Q: The target is a BTB domain-containing protein from Meloidogyne.

Target sequence: MDMFKHETFTDCVIEIGDEKINAHRSVLAQNSKVFYKMLEQEGMIEAQNGEIKIVDCSFECFRAMIEYFYSGEIDKIILKNSVIELFGIAHKYEVLNLMGICERFMISNIGN

Starting minibinder: PTAQDRLRAIAKEFIEKIPAMDSDEEIFGYFKAFFDLYEENKDDPKLDKAEVKELFMQMHAALKAKLQ

Predicted structure:
């Protein structure tokens, strides 16, 4: 978390609308096969420039997933308020553990 | 139609259509519609919550089958 919080040694920028997240390629690739493939391939713009543009989700949800990569914990307010969006993001980027967290949250809330 | 009928319809339509769905927006839109409708009606004493949970588990199983 400290390298993320202090933005030290970052080598990748994620752009979501007007917002930016400075991150580490190794952390992204280690947590997501989608980011791994995106950042591994030298013919791809993302691998060459270290720039990833995200157009299909809220900044708050996406940042929560990135913070999850570093801390292993998901912001509980984001989970409560946006579990469906977070689940969709976790699916899109193949973050299986986060998908499981979202699934268990939804299952626990249905039928109460 | 009742809330129960609407929840059944969402689940049935999802299960029937998911093999041909290509859009994450469409797939997770069904989950949002189902979840929101449940939350709006969870205090209705006529709502059969055991059936709602079963319907959700069927949608979830169909999603898991699609993703594998």
């Amino acid at each position: 978390m400290d390298m993320f919080k202090h933005e030290t040694f970052t080598d990748c920028v994620i752009e979501i609308g007007d917002e930016k997240i400075n991150a580490h390629r190794s952390v992204l690739a280690q947590n997501s096969k989608v980011f791994y493939k995106m950042l591994e391939q030298e013919g791809m713009i993302e691998a060459q420039n270290g720039e990833i543009k995200i157009v299909d989700c809220s900044f708050e949800c996406f940042r929560a997933m990135i913070e999850y990569f570093y801390s292993g914990e998901i912001d509980k307010i984001i989970l409560k308020n946006s579990v469906i969006e977070l689940f969709g993001i976790a699916h899109k980027y193949e973050v299986l553990n986060l998908m499981g967290i979202c699934e268990r949250f939804m299952i626990s809330n249905i039928g109460n | 139609p009742t809330a129960q009928d609407r929840l059944r319809a969402i689940a049935k339509e999802f299960i029937e259509k998911i093999p041909a769905m290509d859009s994450d927006e469409e797939i997770f839109g069904y989950f949002k519609a189902f979840f929101d409708l449940y939350e709006e009606n969870k205090d209705d004493p006529k709502l059969d919550k055991a059936e709602v949970k079963e319907l959700f588990m069927q949608m979830h199983a169909a999603l898991k089958a699609k993703l594998q």

A: All structures and outcomes here are computed predictions, not lab measurements.

Q: Is editing the binder's aspartate 24 to isoleucine bad news for binding?

A: Yes, the prediction is bad news. Asp24, in helix 2, hydrogen-bonds to target His91, which an isoleucine side chain cannot do. The variant has no reliably modelled placement, so that explanation is only an inference. The start remains the incumbent.

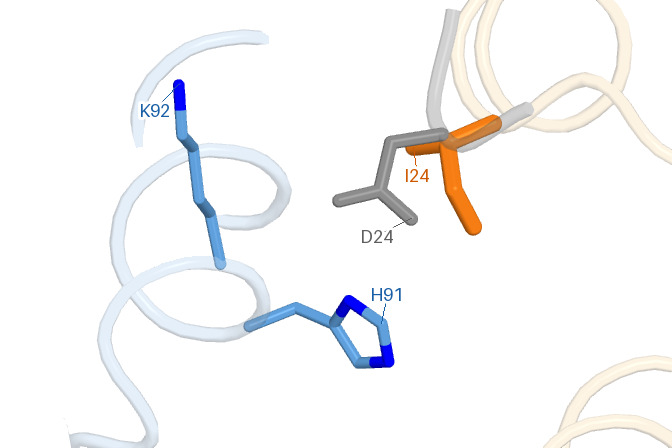
Aspartate 24 to isoleucine, with the old side chain gray, the new one orange, and target His91 and Lys92 blue. Throughout, dashed lines are the polar contacts of just the one model drawn; a bond that most other predictions lack is treated as absent in the text.

Q: Briefly: tyrosine 38 to leucine and binding?

A: Predicted to impair it, so the edit is dropped. Tyr38, in helix 2, rests against target Ile110 and Gly111 and hydrogen-bonds to the backbone of Gly111 and Asn112. The new complex is uncertain, but leucine plausibly lacks the reach and polar group for that job.

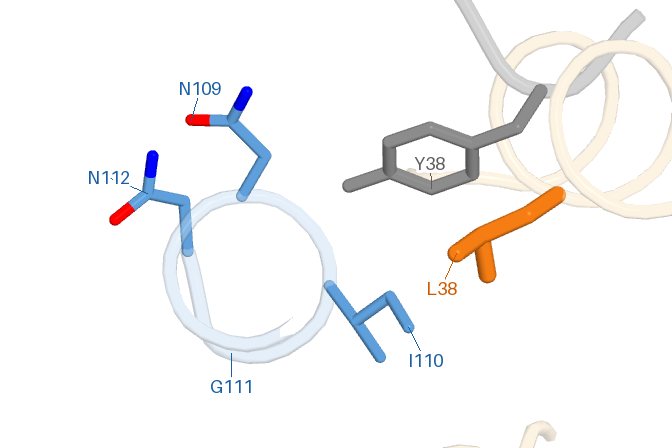
Tyrosine 38 to leucine, beside target residues Asn109 through Asn112.

Q: I only have budget for variants that improve binding. Does aspartate 24 to glutamine qualify?

A: It doesn't; predicted binding falls sharply, and Asp24 stays. No dependable arrangement emerges. Glutamine can form hydrogen bonds, so aspartate's charge or shorter length may be what suits this spot near target His91.

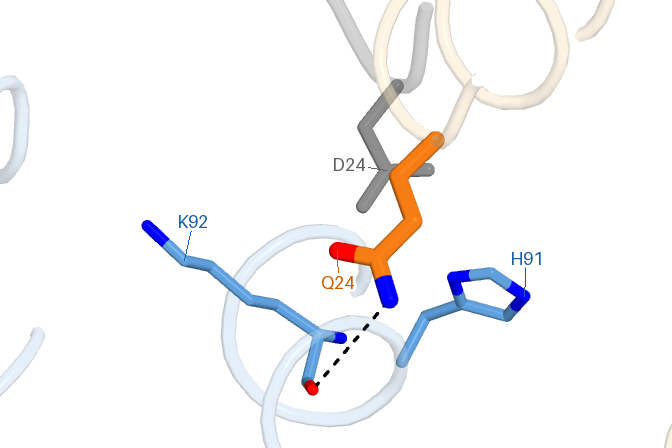
Aspartate 24 to glutamine, near target His91 and Lys92.

Q: Is the lysine 64 to arginine variant a stronger binder than the incumbent?

A: Yes, it is predicted to be stronger and becomes the incumbent. Both residues form a salt bridge from helix 3 to target Glu103, so the contacts alone don't explain the gain. Arginine's broader charged group may meet the carboxylate more favorably.

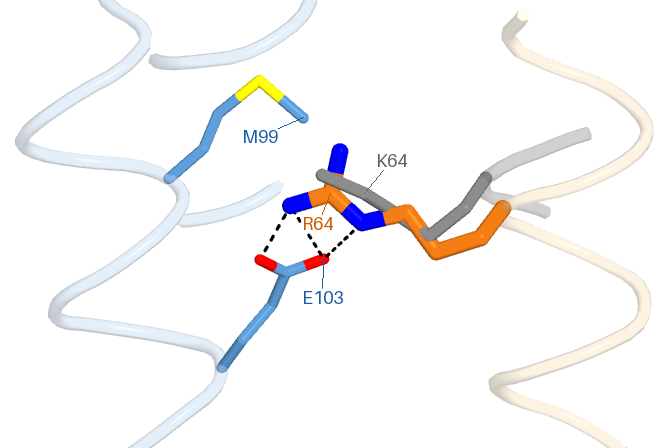
Lysine 64 to arginine, with target Met99 and Glu103.

Q: Characterise the binding outcome of lysine 32 to leucine.

A: Impaired binding is predicted, so Lys32 stays. This helix 2 lysine only grazes target Ile84, whereas leucine sits against it. The added contact doesn't account for the loss; perhaps the position is better served by a polar side chain.

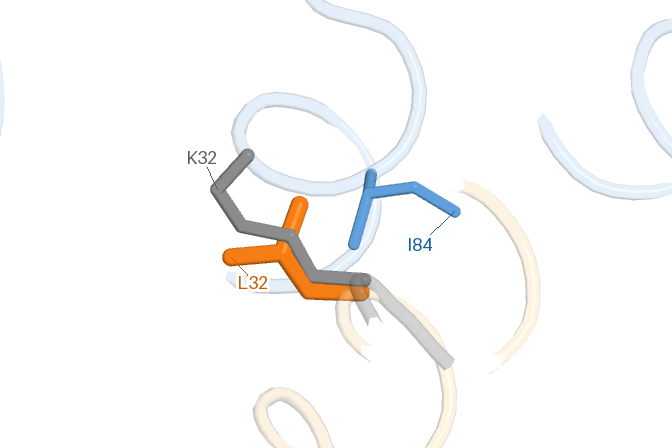
Lysine 32 to leucine, beside target Ile84.

Q: Is aspartate 24 to threonine, together with arginine 64 to lysine, bad news for binding?

A: Yes, modelled binding weakens, and neither edit is kept. Thr24 trades the hydrogen bond to target His91 for contact with Gly88 and Lys92. Binder Lys64 merely brushes target Glu103, losing the salt bridge, although binder Leu67 gains target Met99. This step cannot apportion the blame.

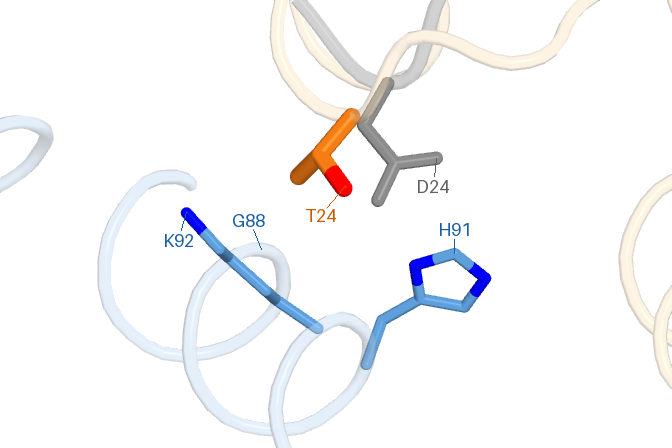
Aspartate 24 to threonine, with target Gly88, His91 and Lys92.

Q: Briefly: histidine 60 to isoleucine and binding?

A: Predicted to improve it, giving a new incumbent. His60, in helix 3, hydrogen-bonds to target Glu103. Isoleucine gives up that bond but lies against both Glu103 and Ile107, suggesting that a compact hydrophobic group fits here.

Elsewhere, binder Phe31 shifts from target Ile84 to Phe87, binder Phe35 reaches target Asn109, and binder Lys53 meets target Ile107. Binder Phe34 leaves target Ile110, and Asp24 loses its bond to target His91, so that bond appears dispensable here.

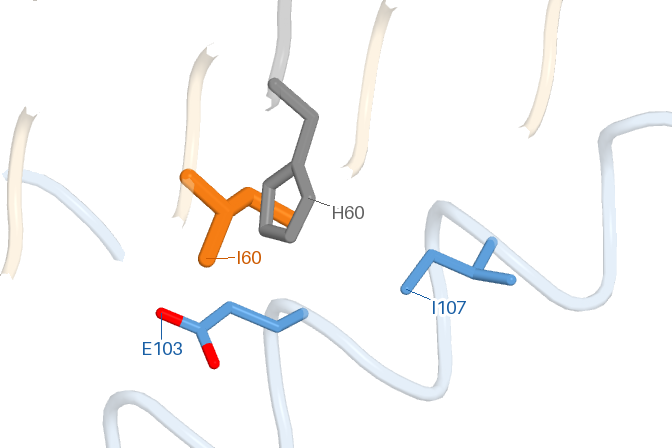
Histidine 60 to isoleucine, with target Glu103 and Ile107.

Q: Does phenylalanine 35 to methionine qualify for my improvements-only budget?

A: It qualifies; computed binding goes up, and Met35 is carried forward. In the incumbent, this helix 2 phenylalanine touches target Met106 and Asn109. Methionine keeps Met106 and exchanges Asn109 for Ile110. Its flexible chain may follow that hydrophobic surface better than a rigid ring.

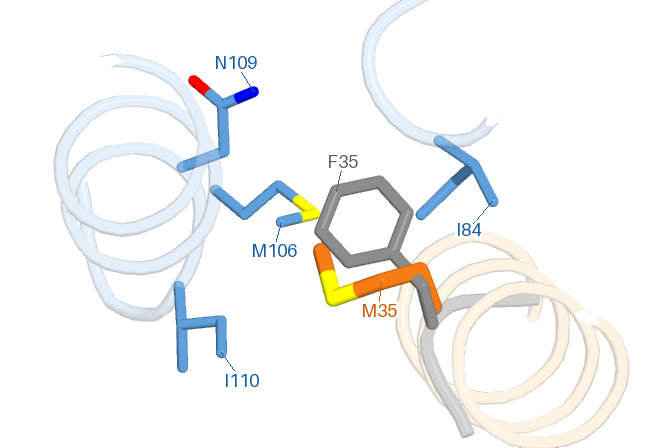
Phenylalanine 35 to methionine, among target Ile84, Met106, Asn109 and Ile110.

Q: Is the isoleucine 60 to phenylalanine variant a stronger binder than the incumbent?

A: No, it is predicted to be weaker, so Ile60 stays. The ring keeps target Glu103 and Ile107 and adds Phe87 and Met106, while binder Asp24 regains its bond to target His91. However, binder Met35 loses target Met106 and Ile110. The extra bulk may displace a more useful contact.

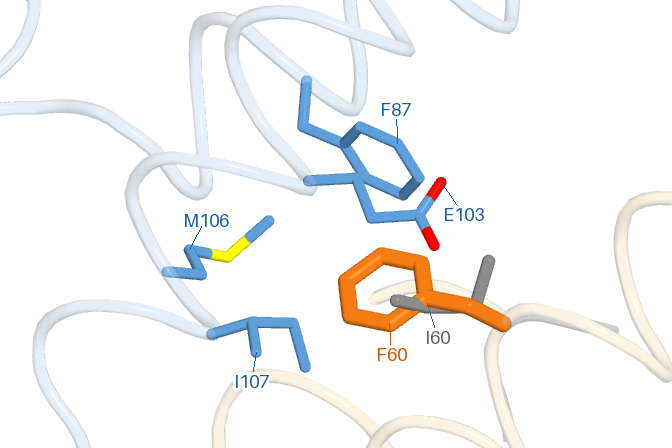
Isoleucine 60 to phenylalanine, with target Phe87, Glu103, Met106 and Ile107.

Q: Characterise the binding outcome of phenylalanine 56 to valine.

A: Predicted binding is essentially unchanged, and the incumbent stands. Phe56, in helix 3, covers target Met106, Ile107 and Ile110; valine reaches only Ile110. Binder Leu63 also loses target His91. New contacts may compensate: binder Phe31 meets target Met106, and binder Glu39 hydrogen-bonds to target Asn109.

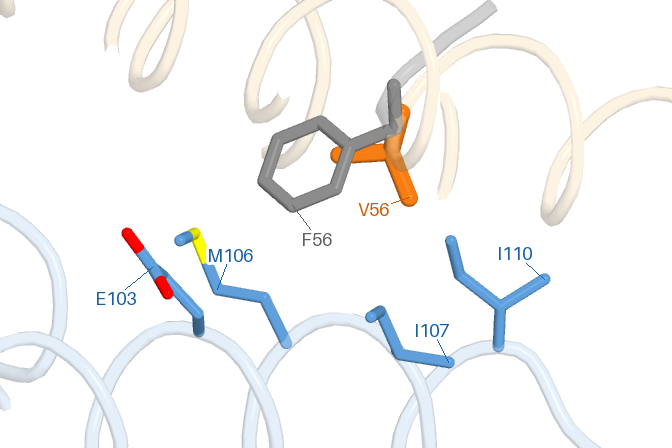
Phenylalanine 56 to valine, near target Glu103, Met106, Ile107 and Ile110.

Q: Is isoleucine 60 to phenylalanine, plus leucine 63 to tyrosine, bad news for binding?

A: Yes, very bad news in the prediction, and both are dropped. In helix 3, Tyr63 keeps leucine's contacts with target Phe87 and His91, adding Met99 and a hydrogen bond to His91. Phe60 again spreads onto target Phe87 and Met106, and binder Met35 again loses both partners. The setback exceeds that of Phe60 alone, suggesting that tyrosine worsens crowding in this pairing.

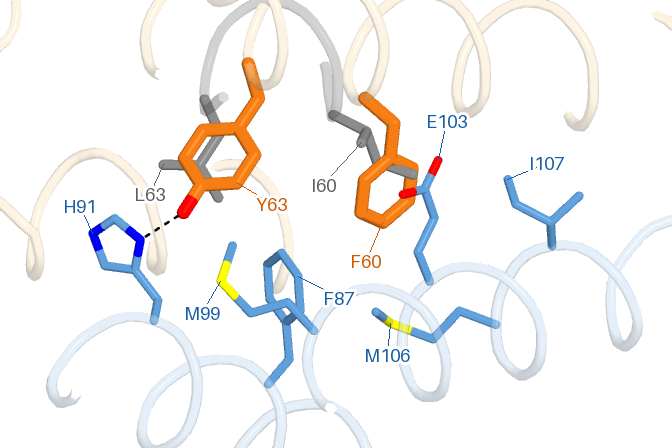
Isoleucine 60 to phenylalanine and leucine 63 to tyrosine, with target Phe87, His91, Met99, Glu103, Met106 and Ile107.

Q: Briefly: phenylalanine 56 to tyrosine and binding?

A: Predicted to impair it severely, so the incumbent holds. There is no trustworthy complex to inspect. Tyrosine adds only a hydroxyl, which may be costly to bury against the target's hydrophobic Met106, Ile107 and Ile110.

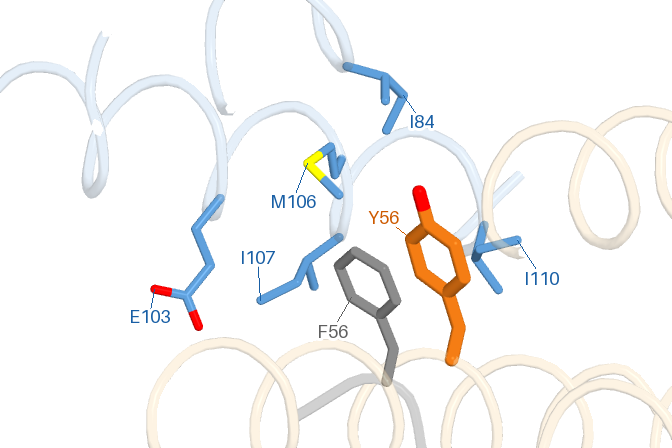
Phenylalanine 56 to tyrosine, with target residues including Met106, Ile107 and Ile110.

Q: Does leucine 67 to tryptophan earn a place in my budget?

A: It doesn't; expected binding drops steeply, and Leu67 stays. From helix 3, leucine touches target His91 and Met99. Tryptophan adds target Phe87 and a hydrogen bond to His91, but binder Phe31, Met35 and Leu63 lose target Phe87, Met106 and His91, respectively. The large ring seems to gain its contacts at their expense.

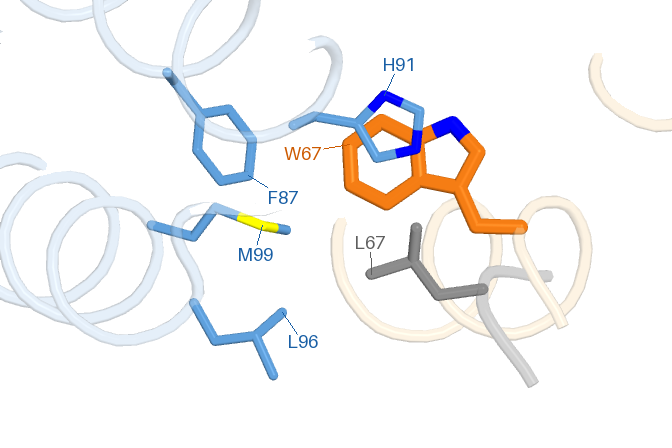
Leucine 67 to tryptophan, with target Phe87, His91, Leu96 and Met99.

Q: Does tyrosine 38 to tryptophan, with leucine 67 to threonine, make a stronger binder than the incumbent?

A: No, it is predicted to be about equivalent, and neither is kept. Trp38 leans on target Asn109 and Ile110 without tyrosine's backbone hydrogen bonds, which in the incumbent go to Asn109 and Gly111. Thr67 retains target His91 but loses Met99. Binder Glu39 gains a hydrogen bond to target Asn109, while binder Lys53 leaves target Ile110. Gains and losses may cancel in this step.

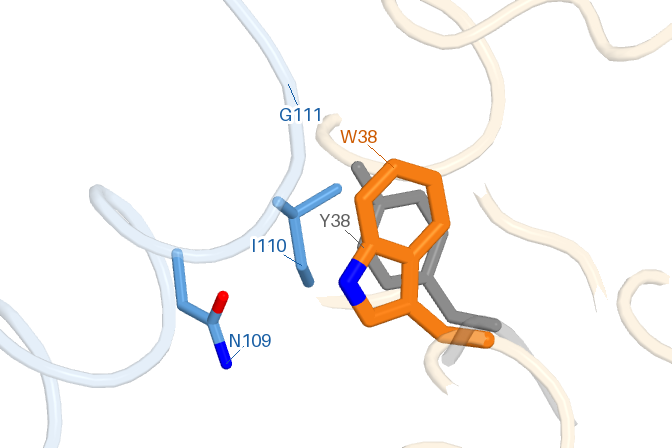
Tyrosine 38 to tryptophan, beside target Asn109, Ile110 and Gly111.

Q: Characterise the binding outcome of phenylalanine 28 to tryptophan with arginine 64 to leucine.

A: Greatly impaired binding is predicted, and both are discarded. Phe28, in helix 2, nestles against target Phe87, Gly88 and His91, where tryptophan may be too large. Leu64 cannot form the salt bridge to target Glu103. The variant cannot be placed with confidence, and either edit or both could be responsible.

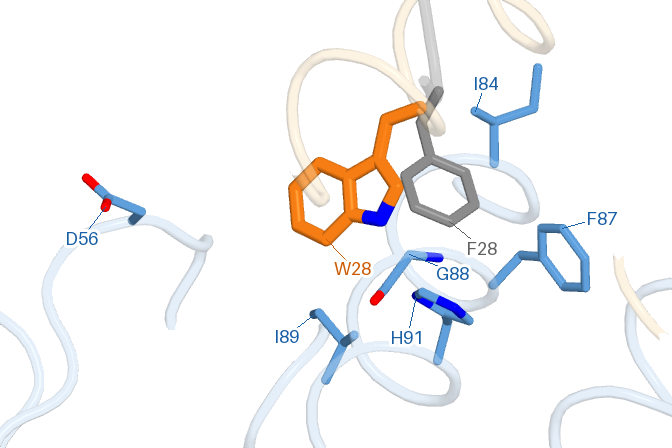
Phenylalanine 28 to tryptophan, with target residues including Phe87, Gly88 and His91.

Q: Is valine 52 to leucine bad news for binding?

A: No, the prediction is neither good nor bad, and Val52 stays. This helix 3 valine sits against target Ile110, which leucine only skims, suggesting that close contact here matters little.

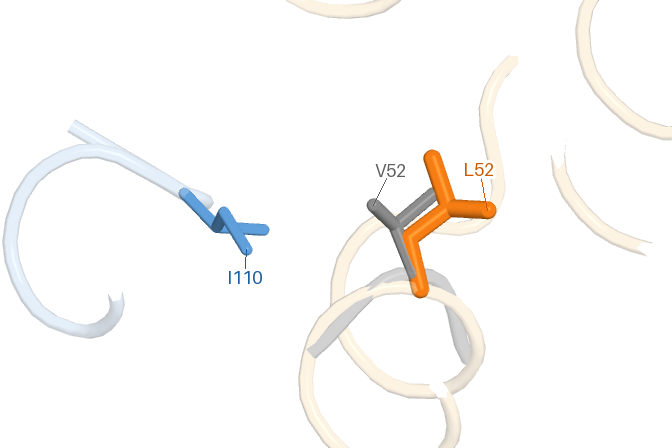
Valine 52 to leucine, beside target Ile110.

Q: Briefly: phenylalanine 28 to histidine, plus phenylalanine 56 to leucine, and binding?

A: Predicted to improve it, and both enter the incumbent. His28 gives up target Phe87 but stays against Gly88 and His91, hydrogen-bonding to His91 and the Gly88 backbone. Leu56 preserves the contacts with target Met106, Ile107 and Ile110. Binder Ile27 also gains target His91, and binder Met35 gains target Ile84. The new hydrogen bonds may help, but this step isolates neither edit.

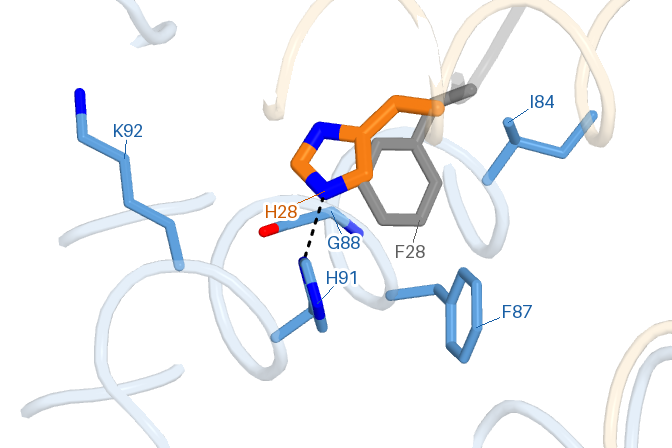
Phenylalanine 28 to histidine, with target Ile84, Phe87, Gly88, His91 and Lys92.

Q: Which design is best overall?

A: The one carrying lysine 64 to arginine, histidine 60 to isoleucine, phenylalanine 35 to methionine, phenylalanine 28 to histidine and phenylalanine 56 to leucine. It is predicted to bind far better than the start, with a confidently modelled interface.

Its sequence: PTAQDRLRAIAKEFIEKIPAMDSDEEIHGYFKAFMDLYEENKDDPKLDKAEVKELLMQMIAALRAKLQ

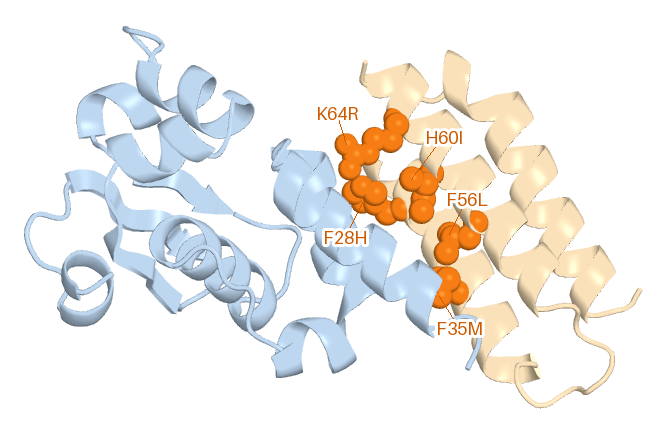
The final complex, with the target pale blue, the binder pale orange, and side chains that differ from the start as orange spheres.

Q: What does this target want from a binder?

A: The predictions favor medium-sized hydrophobic side chains against target Met106, Ile107 and Ile110: binder Met35, Ile60 and Leu56. Around them, they favor polar partners: Arg64 for target Glu103, Tyr38 for the target backbone at Gly111, and His28 for target Gly88 and His91, although His28 and Leu56 are supported only as a pair. Binder Leu63 and Leu67 together cover target Phe87, His91 and Met99. Binder Asp24 is worth keeping, though the final contacts don't show why.

They disfavor phenylalanine at binder position 60, especially with tyrosine at 63, as well as tryptophan at 67, tyrosine at 56, and leucine at 32 or 38. Above all, they argue against bulk that adds contacts in one place while costing the binder its packing elsewhere.